# Interface mutations in a minibinder against ribosomal protein uL10

A proline embedded in a largely nonpolar helical stretch marked the binding site on the target, large ribosomal subunit protein uL10 from Planctomycetota. The starting design was a two-helix minibinder of 75 residues. All structures and binding effects described here were computed, and none was measured.

Target sequence: MSKALKKLIVEELVTDYRDKKNFVLVNFKGIDAQQTNVLKRDLSDKNINSRVVKNSLAAIAFEEIGISGLGKMLELPTVVATNEDDPVELAKTLKGYSEEISGFDIVGGCVDGELMSIEDIGTLASIPSREVVLTQIVFAINAPAVQLANVFNATANNLCQVLRAIKEKKSEV

Starting binder: SRKARRKIRLARKIIKSLKELKELEKELPELISQLARAMRRGSSREISRLISKISSAMSKLISVAKILLTLVIIW

The two are predicted to dock like this:
Amino acid sequence: MSKALKKLIVEELVTDYRDKKNFVLVNFKGIDAQQTNVLKRDLSDKNINSRVVKNSLAAIAFEEIGISGLGKMLELPTVVATNEDDPVELAKTLKGYSEEISGFDIVGGCVDGELMSIEDIGTLASIPSREVVLTQIVFAINAPAVQLANVFNATANNLCQVLRAIKEKKSEV
Amino acid sequence: SRKARRKIRLARKIIKSLKELKELEKELPELISQLARAMRRGSSREISRLISKISSAMSKLISVAKILLTLVIIW
Repeated sequence: MSKALKKLIVEELVTDYRDKKNFVLVNFKGIDAQQTNVLKRDLSDKNINSRVVKNSLAAIAFEEIGISGLGKMLELPTVVATNEDDPVELAKTLKGYSEEISGFDIVGGCVDGELMSIEDIGTLASIPSREVVLTQIVFAINAPAVQLANVFNATANNLCQVLRAIKEKKSEV
Repeated sequence: SRKARRKIRLARKIIKSLKELKELEKELPELISQLARAMRRGSSREISRLISKISSAMSKLISVAKILLTLVIIW
């Protein structure tokens, strides 16, 4: 790869990544160029910019934009994935692919300029959406209320049986 | 940065609170079924014990729901 081409690639990476705050790094093993293009299209449909990078060039770009240490996570052929504002959706989407695709492994990333481990990315990926959480709260409150109402509505019939049992016990005195 | 560490701490709190919510969702139907059976048997001691357990579990459910709502809003 020529010196001039390397400079252009680094300049492009710096330009594309300067305004981004959230990055997830993914190793590729045994995934060919056609599969990579399909993956990039799928991620783009979900508003995730992804790029297969040469590790040495990406490390230079990350240092130029001020994210020190991120380049040290780059040990294998690497996809750099980013989106505008949503590190949770970024983490969820990439974790989903890593569970479906052998050789697609999350190695770490960056949120708001802070380096994130595999465990941190996994934690972010585990949070349900706001809508799912709100739905779970509403359901969790309503279900026992309905069940209790049903138990108490049946009580009139059971009260007659209890009163009869008390009467029978008293008449045995 | 402190902002990123705060976000991870909030994420952990949300996940922990969701686990608690789900455990209460499992516990409450069983306790309420036991209450229905105790009421049919006329066992006043069991009725009292189960009402206390259900009241405690409902109180915790509401507390966890409030925590989750707050965490989702500030997220």

Each candidate was made from, and compared with, the best design so far, called the template. Mutations always refer to the binder.

## 1. L21->K/L35->E

The first candidate carried L21->K/L35->E. It was predicted to hurt binding severely. In the template, L21 rested against target I137 and A140, and L35 grazed target L148. The candidate could not be placed reliably on the target, plausibly because charged side chains now faced a nonpolar surface.

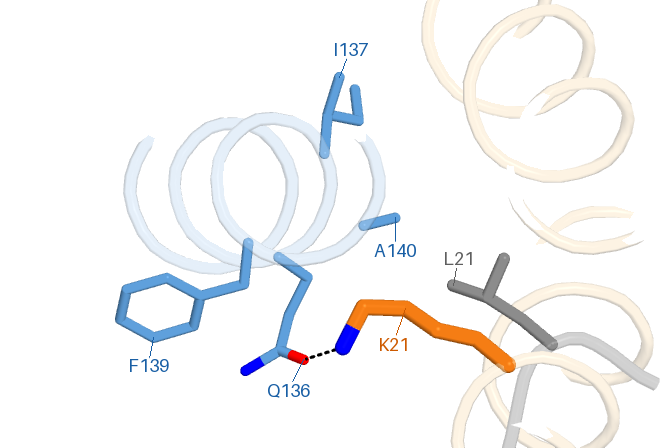
L21->K is shown with the old side chain in gray, the new one in orange, and target Q136, I137, F139 and A140 in blue. Each close-up shows one of several predicted models, with close polar atoms joined by dashes; the discussion ignores those that don't recur across predictions.

## 2. R12->K/P29->H

R12->K/P29->H was expected to leave binding about as it was. R12 had formed a salt bridge with target D120, whereas K12 only brushed T123. H29 kept the backbone hydrogen bond to target Q147 and added packing and further hydrogen bonding there. Binder S33 also bonded to Q147, and binder L18 reached target Q136. These gains may have offset the lost salt bridge.

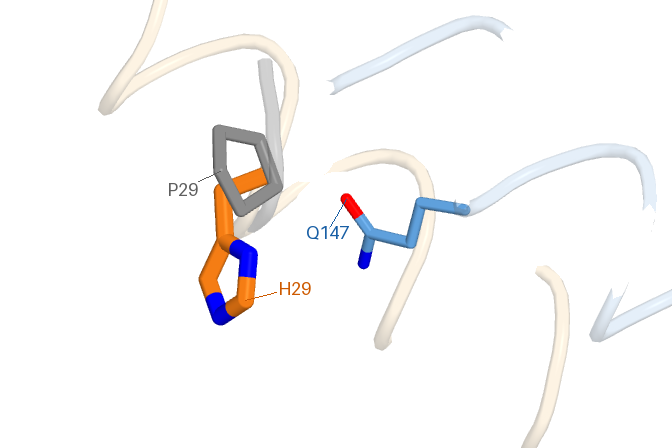
P29->H is shown beside target Q147.

## 3. K7->R/P29->H

In the model, K7->R/P29->H appeared to leave the binder no better or worse at binding. Neither K7 nor R7 made steady contact with the target. Binder H29 and S33 again engaged target Q147, and L18 met target Q136, but the added contacts brought no clear benefit. The template was kept.

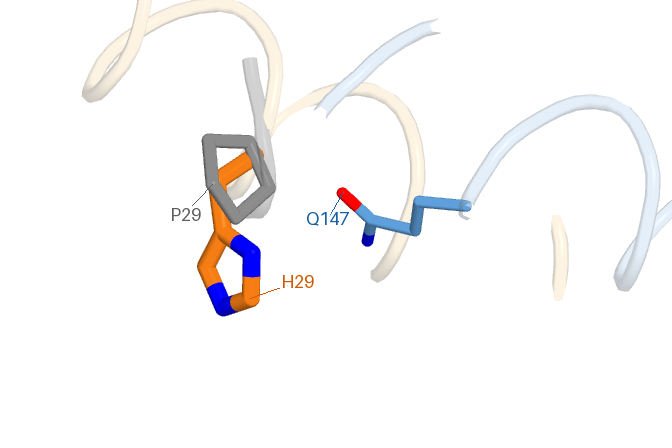
P29->H is drawn with target Q147.

## 4. I32->Y/S33->Y

Next came I32->Y/S33->Y, which hurt predicted binding. Y32 retained the packing of I32 against target P144, Q147 and L148 and hydrogen-bonded to the P144 backbone, while Y33 lost the serine's light contact with Q147. Binder L21, P29 and A36 lost their respective contacts with target I137, Q147 and V151, suggesting that the bulky rings displaced the helix.

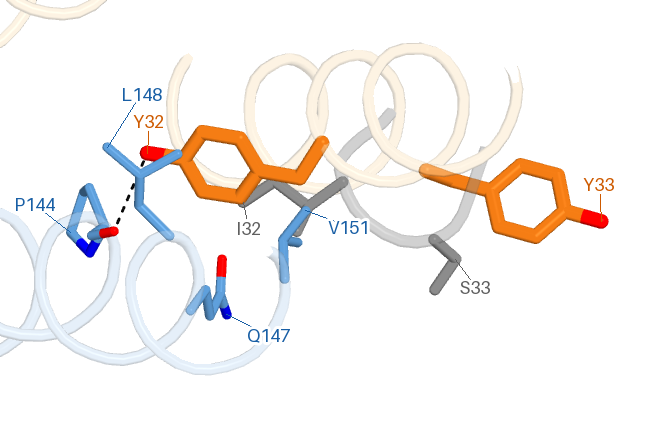
I32->Y/S33->Y is shown with target P144, Q147, L148 and V151.

## 5. A65->K/L68->N

A65->K/L68->N was expected to weaken binding greatly. On the template's second helix, A65 lay lightly against target I137 and I141, and L68 packed against I137. No dependable arrangement of the new complex emerged. As in candidate 1, polar groups probably suited the surface around I137 poorly, since burying them costs hydration.

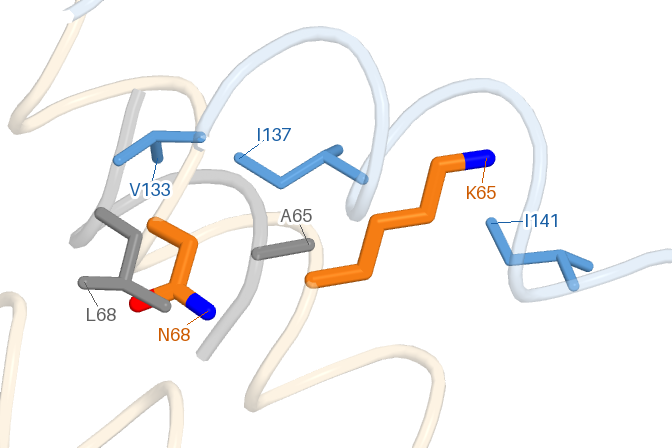
A65->K/L68->N is shown with target V133, I137 and I141.

## 6. E25->R/E30->S

As modelled, E25->R/E30->S made little difference to binding. R25 preserved the glutamate's contact with target A140 and also reached F139, while position 30 had no steady partner in either form. The charge reversal may have been tolerated because both glutamate and arginine can pack through their methylene groups.

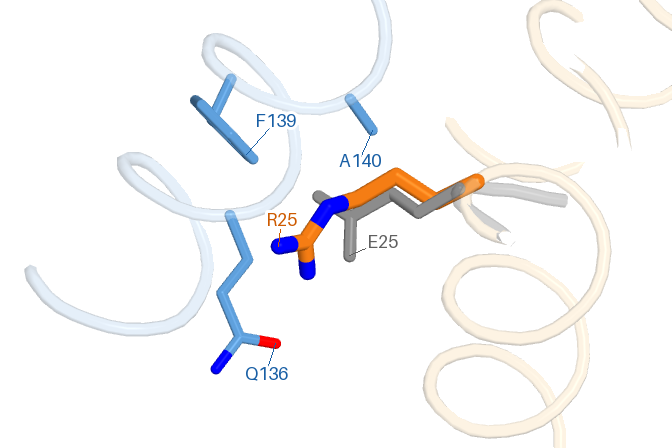
E25->R is shown near target Q136, F139 and A140.

## 7. I32->L/A36->L

This candidate combined I32->L/A36->L. It was predicted to impair binding. Position 32 kept target Q147 and L148 but traded P144 for V151, and position 36 moved from target V151 to A154. Binder P29 lost its bond to Q147, and binder M39 left target F152. Both mutations were nonpolar, so side-chain shape and size were the likely problem.

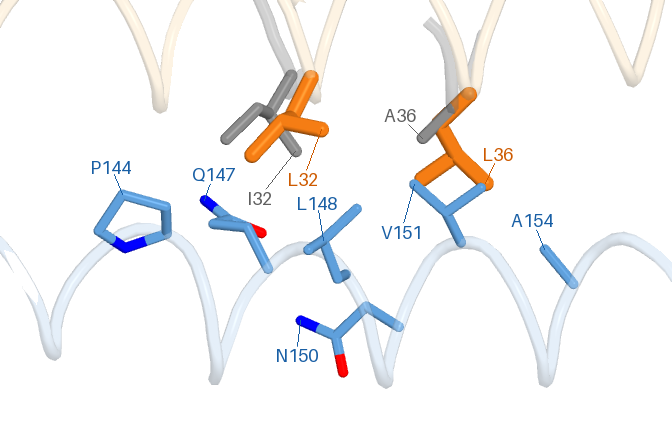
I32->L/A36->L is shown with target P144, Q147, L148, N150, V151 and A154.

## 8. I14->V/E25->I

I14->V/E25->I was expected to weaken binding. The marginal contact of position 14 shifted from target I127 to P128 and V133, and I25 sat against target A140 as E25 had. Binder V72 gained target L134, while binder W75 lost target V88. These modest changes did not clearly explain the decline.

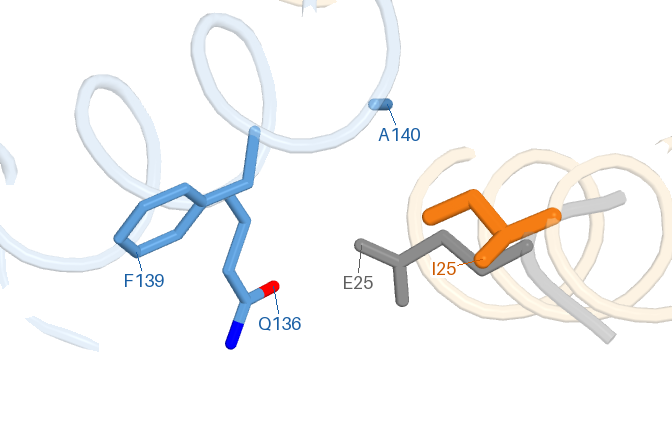
E25->I is shown near target Q136, F139 and A140.

## 9. L28->A/L61->A

In the model, L28->A/L61->A appeared to leave the binder worse at binding. A28 still met target P144, but A61 no longer reached target A140. Binder M39 moved from target F152 and T155 to V151 and N158. The shorter side chains probably left the middle of the interface underfilled.

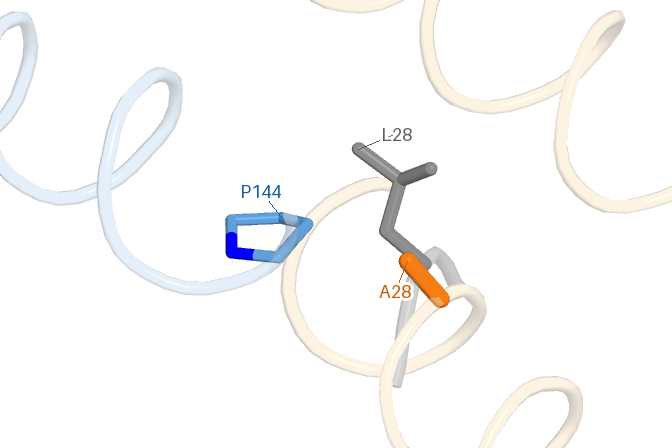
L28->A is shown beside target P144.

## 10. K3->P/P29->H

The next pair was K3->P/P29->H. It was predicted to help binding and became the template. Neither K3 nor P3 contacted the target steadily, while H29 kept the backbone bond to target Q147 and added packing there. Binder R2 gained a salt bridge with target E114, and the S33 and L18 contacts of candidates 2 and 3 returned.

Because P29->H had brought no net gain in those candidates, P3 may have contributed by shaping the start of the helix, where proline is well tolerated. It was not tested alone.

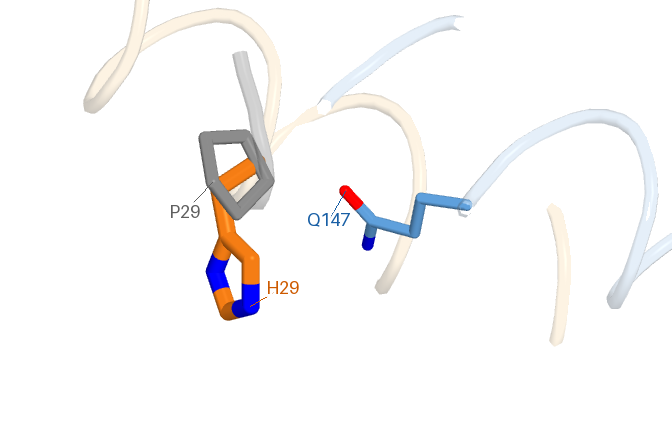
P29->H is shown next to target Q147.

## 11. R5->M/V72->I

R5->M/V72->I was expected to leave binding essentially unchanged and was not retained. R5 had only skimmed target E114 and L115, and M5 found no steady partner. I72 kept the valine's backbone bond to target R130 and its contact with V133, but packed against L134 in place of R130. Binder R2 lost its salt bridge while I8 gained target T123, changes that may have balanced.

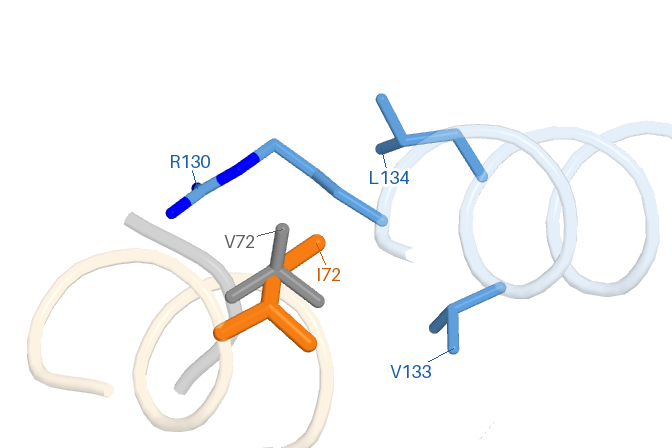
V72->I is shown with target R130, V133 and L134.

## 12. I14->P/I32->L

As modelled, I14->P/I32->L left the binder far worse at binding. In the template, I14 lay against target I127, and I32 against target P144, Q147 and L148. The candidate's position on the target was too uncertain to interpret. A mid-helix proline probably disrupted the backbone, although I32->L, also present in candidate 7, may have contributed.

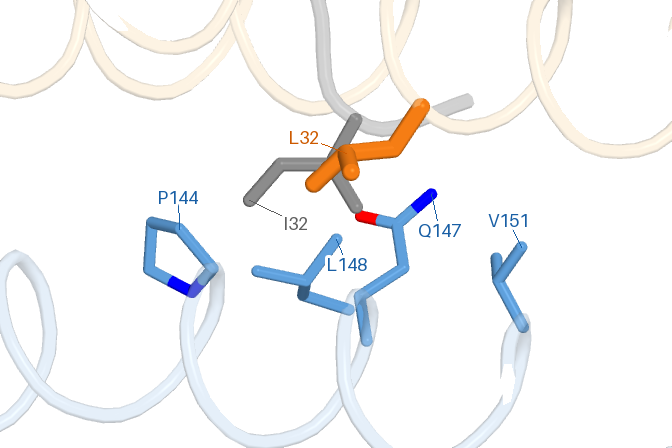
I32->L is shown with target P144, Q147, L148 and V151.

## 13. R2->G/I73->E

Another candidate introduced R2->G/I73->E. It helped predicted binding, and both mutations were carried forward. The packing and salt bridge of R2 with target E114 gave way to a backbone hydrogen bond from G2. Binder R5 gained its own backbone bond to E114 and packed against target M116. E73 lightly contacted target R130, whereas I73 had lacked a steady partner. Backbone bonding, charge complementarity near R130, or both could account for the gain.

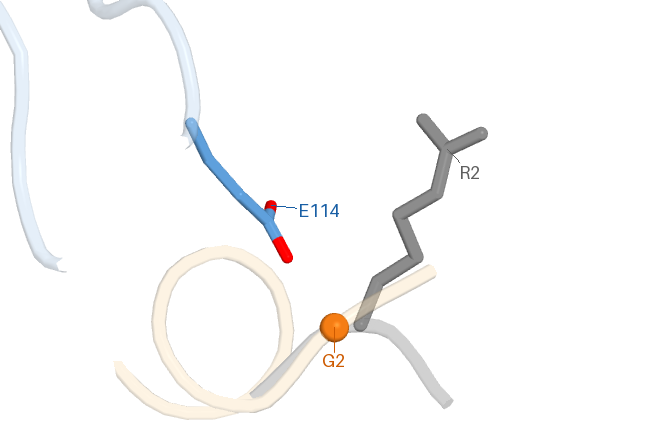
R2->G is shown beside target E114.

## 14. A4->G/I15->L

A4->G/I15->L was expected to improve binding and became the template. A4 had rested against target V111 and E114, whereas G4 formed a backbone hydrogen bond to E114. L15 extended the isoleucine's contact with target S126 to include I127. Binder P3 gained target D112 and A11 gained I127, although R5 lost a salt bridge with E114, L18 left Q136 and W75 left I127. Glycine may have let the backbone approach E114 more closely, and leucine may have fitted better, but their effects were not separated.

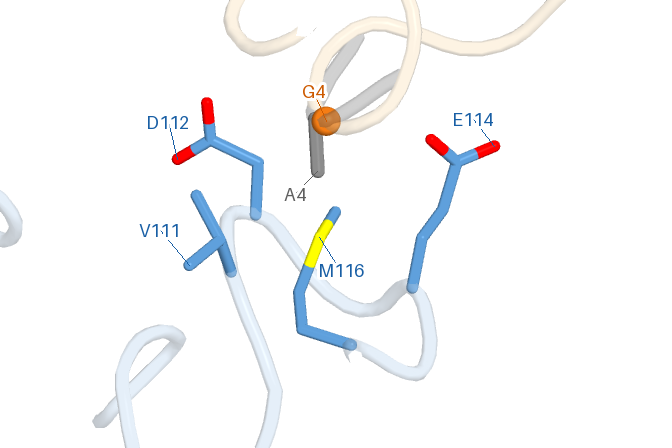
A4->G is shown with target V111, D112, E114 and M116.

## 15. R5->L/K7->D

In the model, R5->L/K7->D appeared to leave the binder much worse at binding. R5 had made a backbone bond to target E114, and K7 had lain against target P87. Neither replacement held a steady contact, and binder G2 and G4 also lost their bonds to E114. Making this segment less positive may have dislodged it from the acidic patch at target D112 and E114.

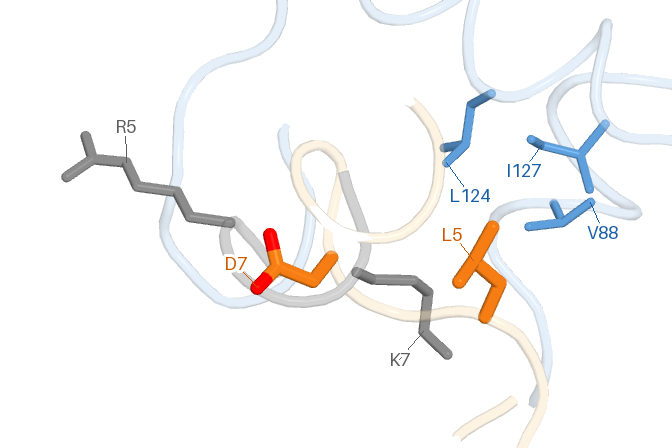
R5->L/K7->D is shown with the old binder overlaid on the new pose, near target V88, L124 and I127.

## Final design and site preferences

Candidate 14 was the best design overall. It carried R2->G/K3->P/A4->G/I15->L/P29->H/I73->E and was predicted to bind far better than the starting design, with a confidently modelled interface.

Final binder: SGPGRRKIRLARKILKSLKELKELEKELHELISQLARAMRRGSSREISRLISKISSAMSKLISVAKILLTLVEIW

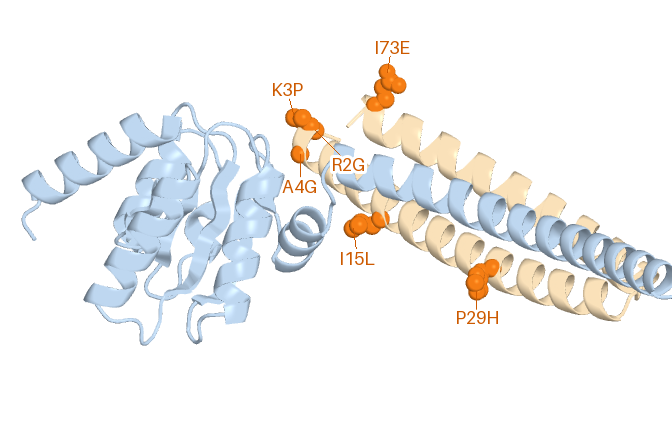
The final complex is shown with the target in pale blue, the binder in pale orange and the side chains that differ from the start as orange spheres.

The predictions favored a continuous nonpolar binder face. I8, A11, I14, L15 and L18 covered the target from M116 to V133, while L21, L61, L68 and L69 surrounded target I137, A140 and I141. Binder L28, I32 and M58 met the helical proline, P144, and a small A36 and flexible M39 reached target V151 and F152.

Polar contacts flanked this face. The favored binder began with glycines at positions 2 and 4, proline at 3 and basic residues at 5 and 7, and offered backbone hydrogen bonds to target E114. Binder R12 paired with target D120, H29 and S33 bonded to target Q147, and the V72 backbone bonded to target R130.

Although mutations were only tested in pairs, the predictions argued against charged or polar groups facing target I137, larger side chains around binder positions 32 to 36, and shortening L28 and L61 together. They also disfavored a proline in the middle of the first helix and a shift toward negative charge near its start.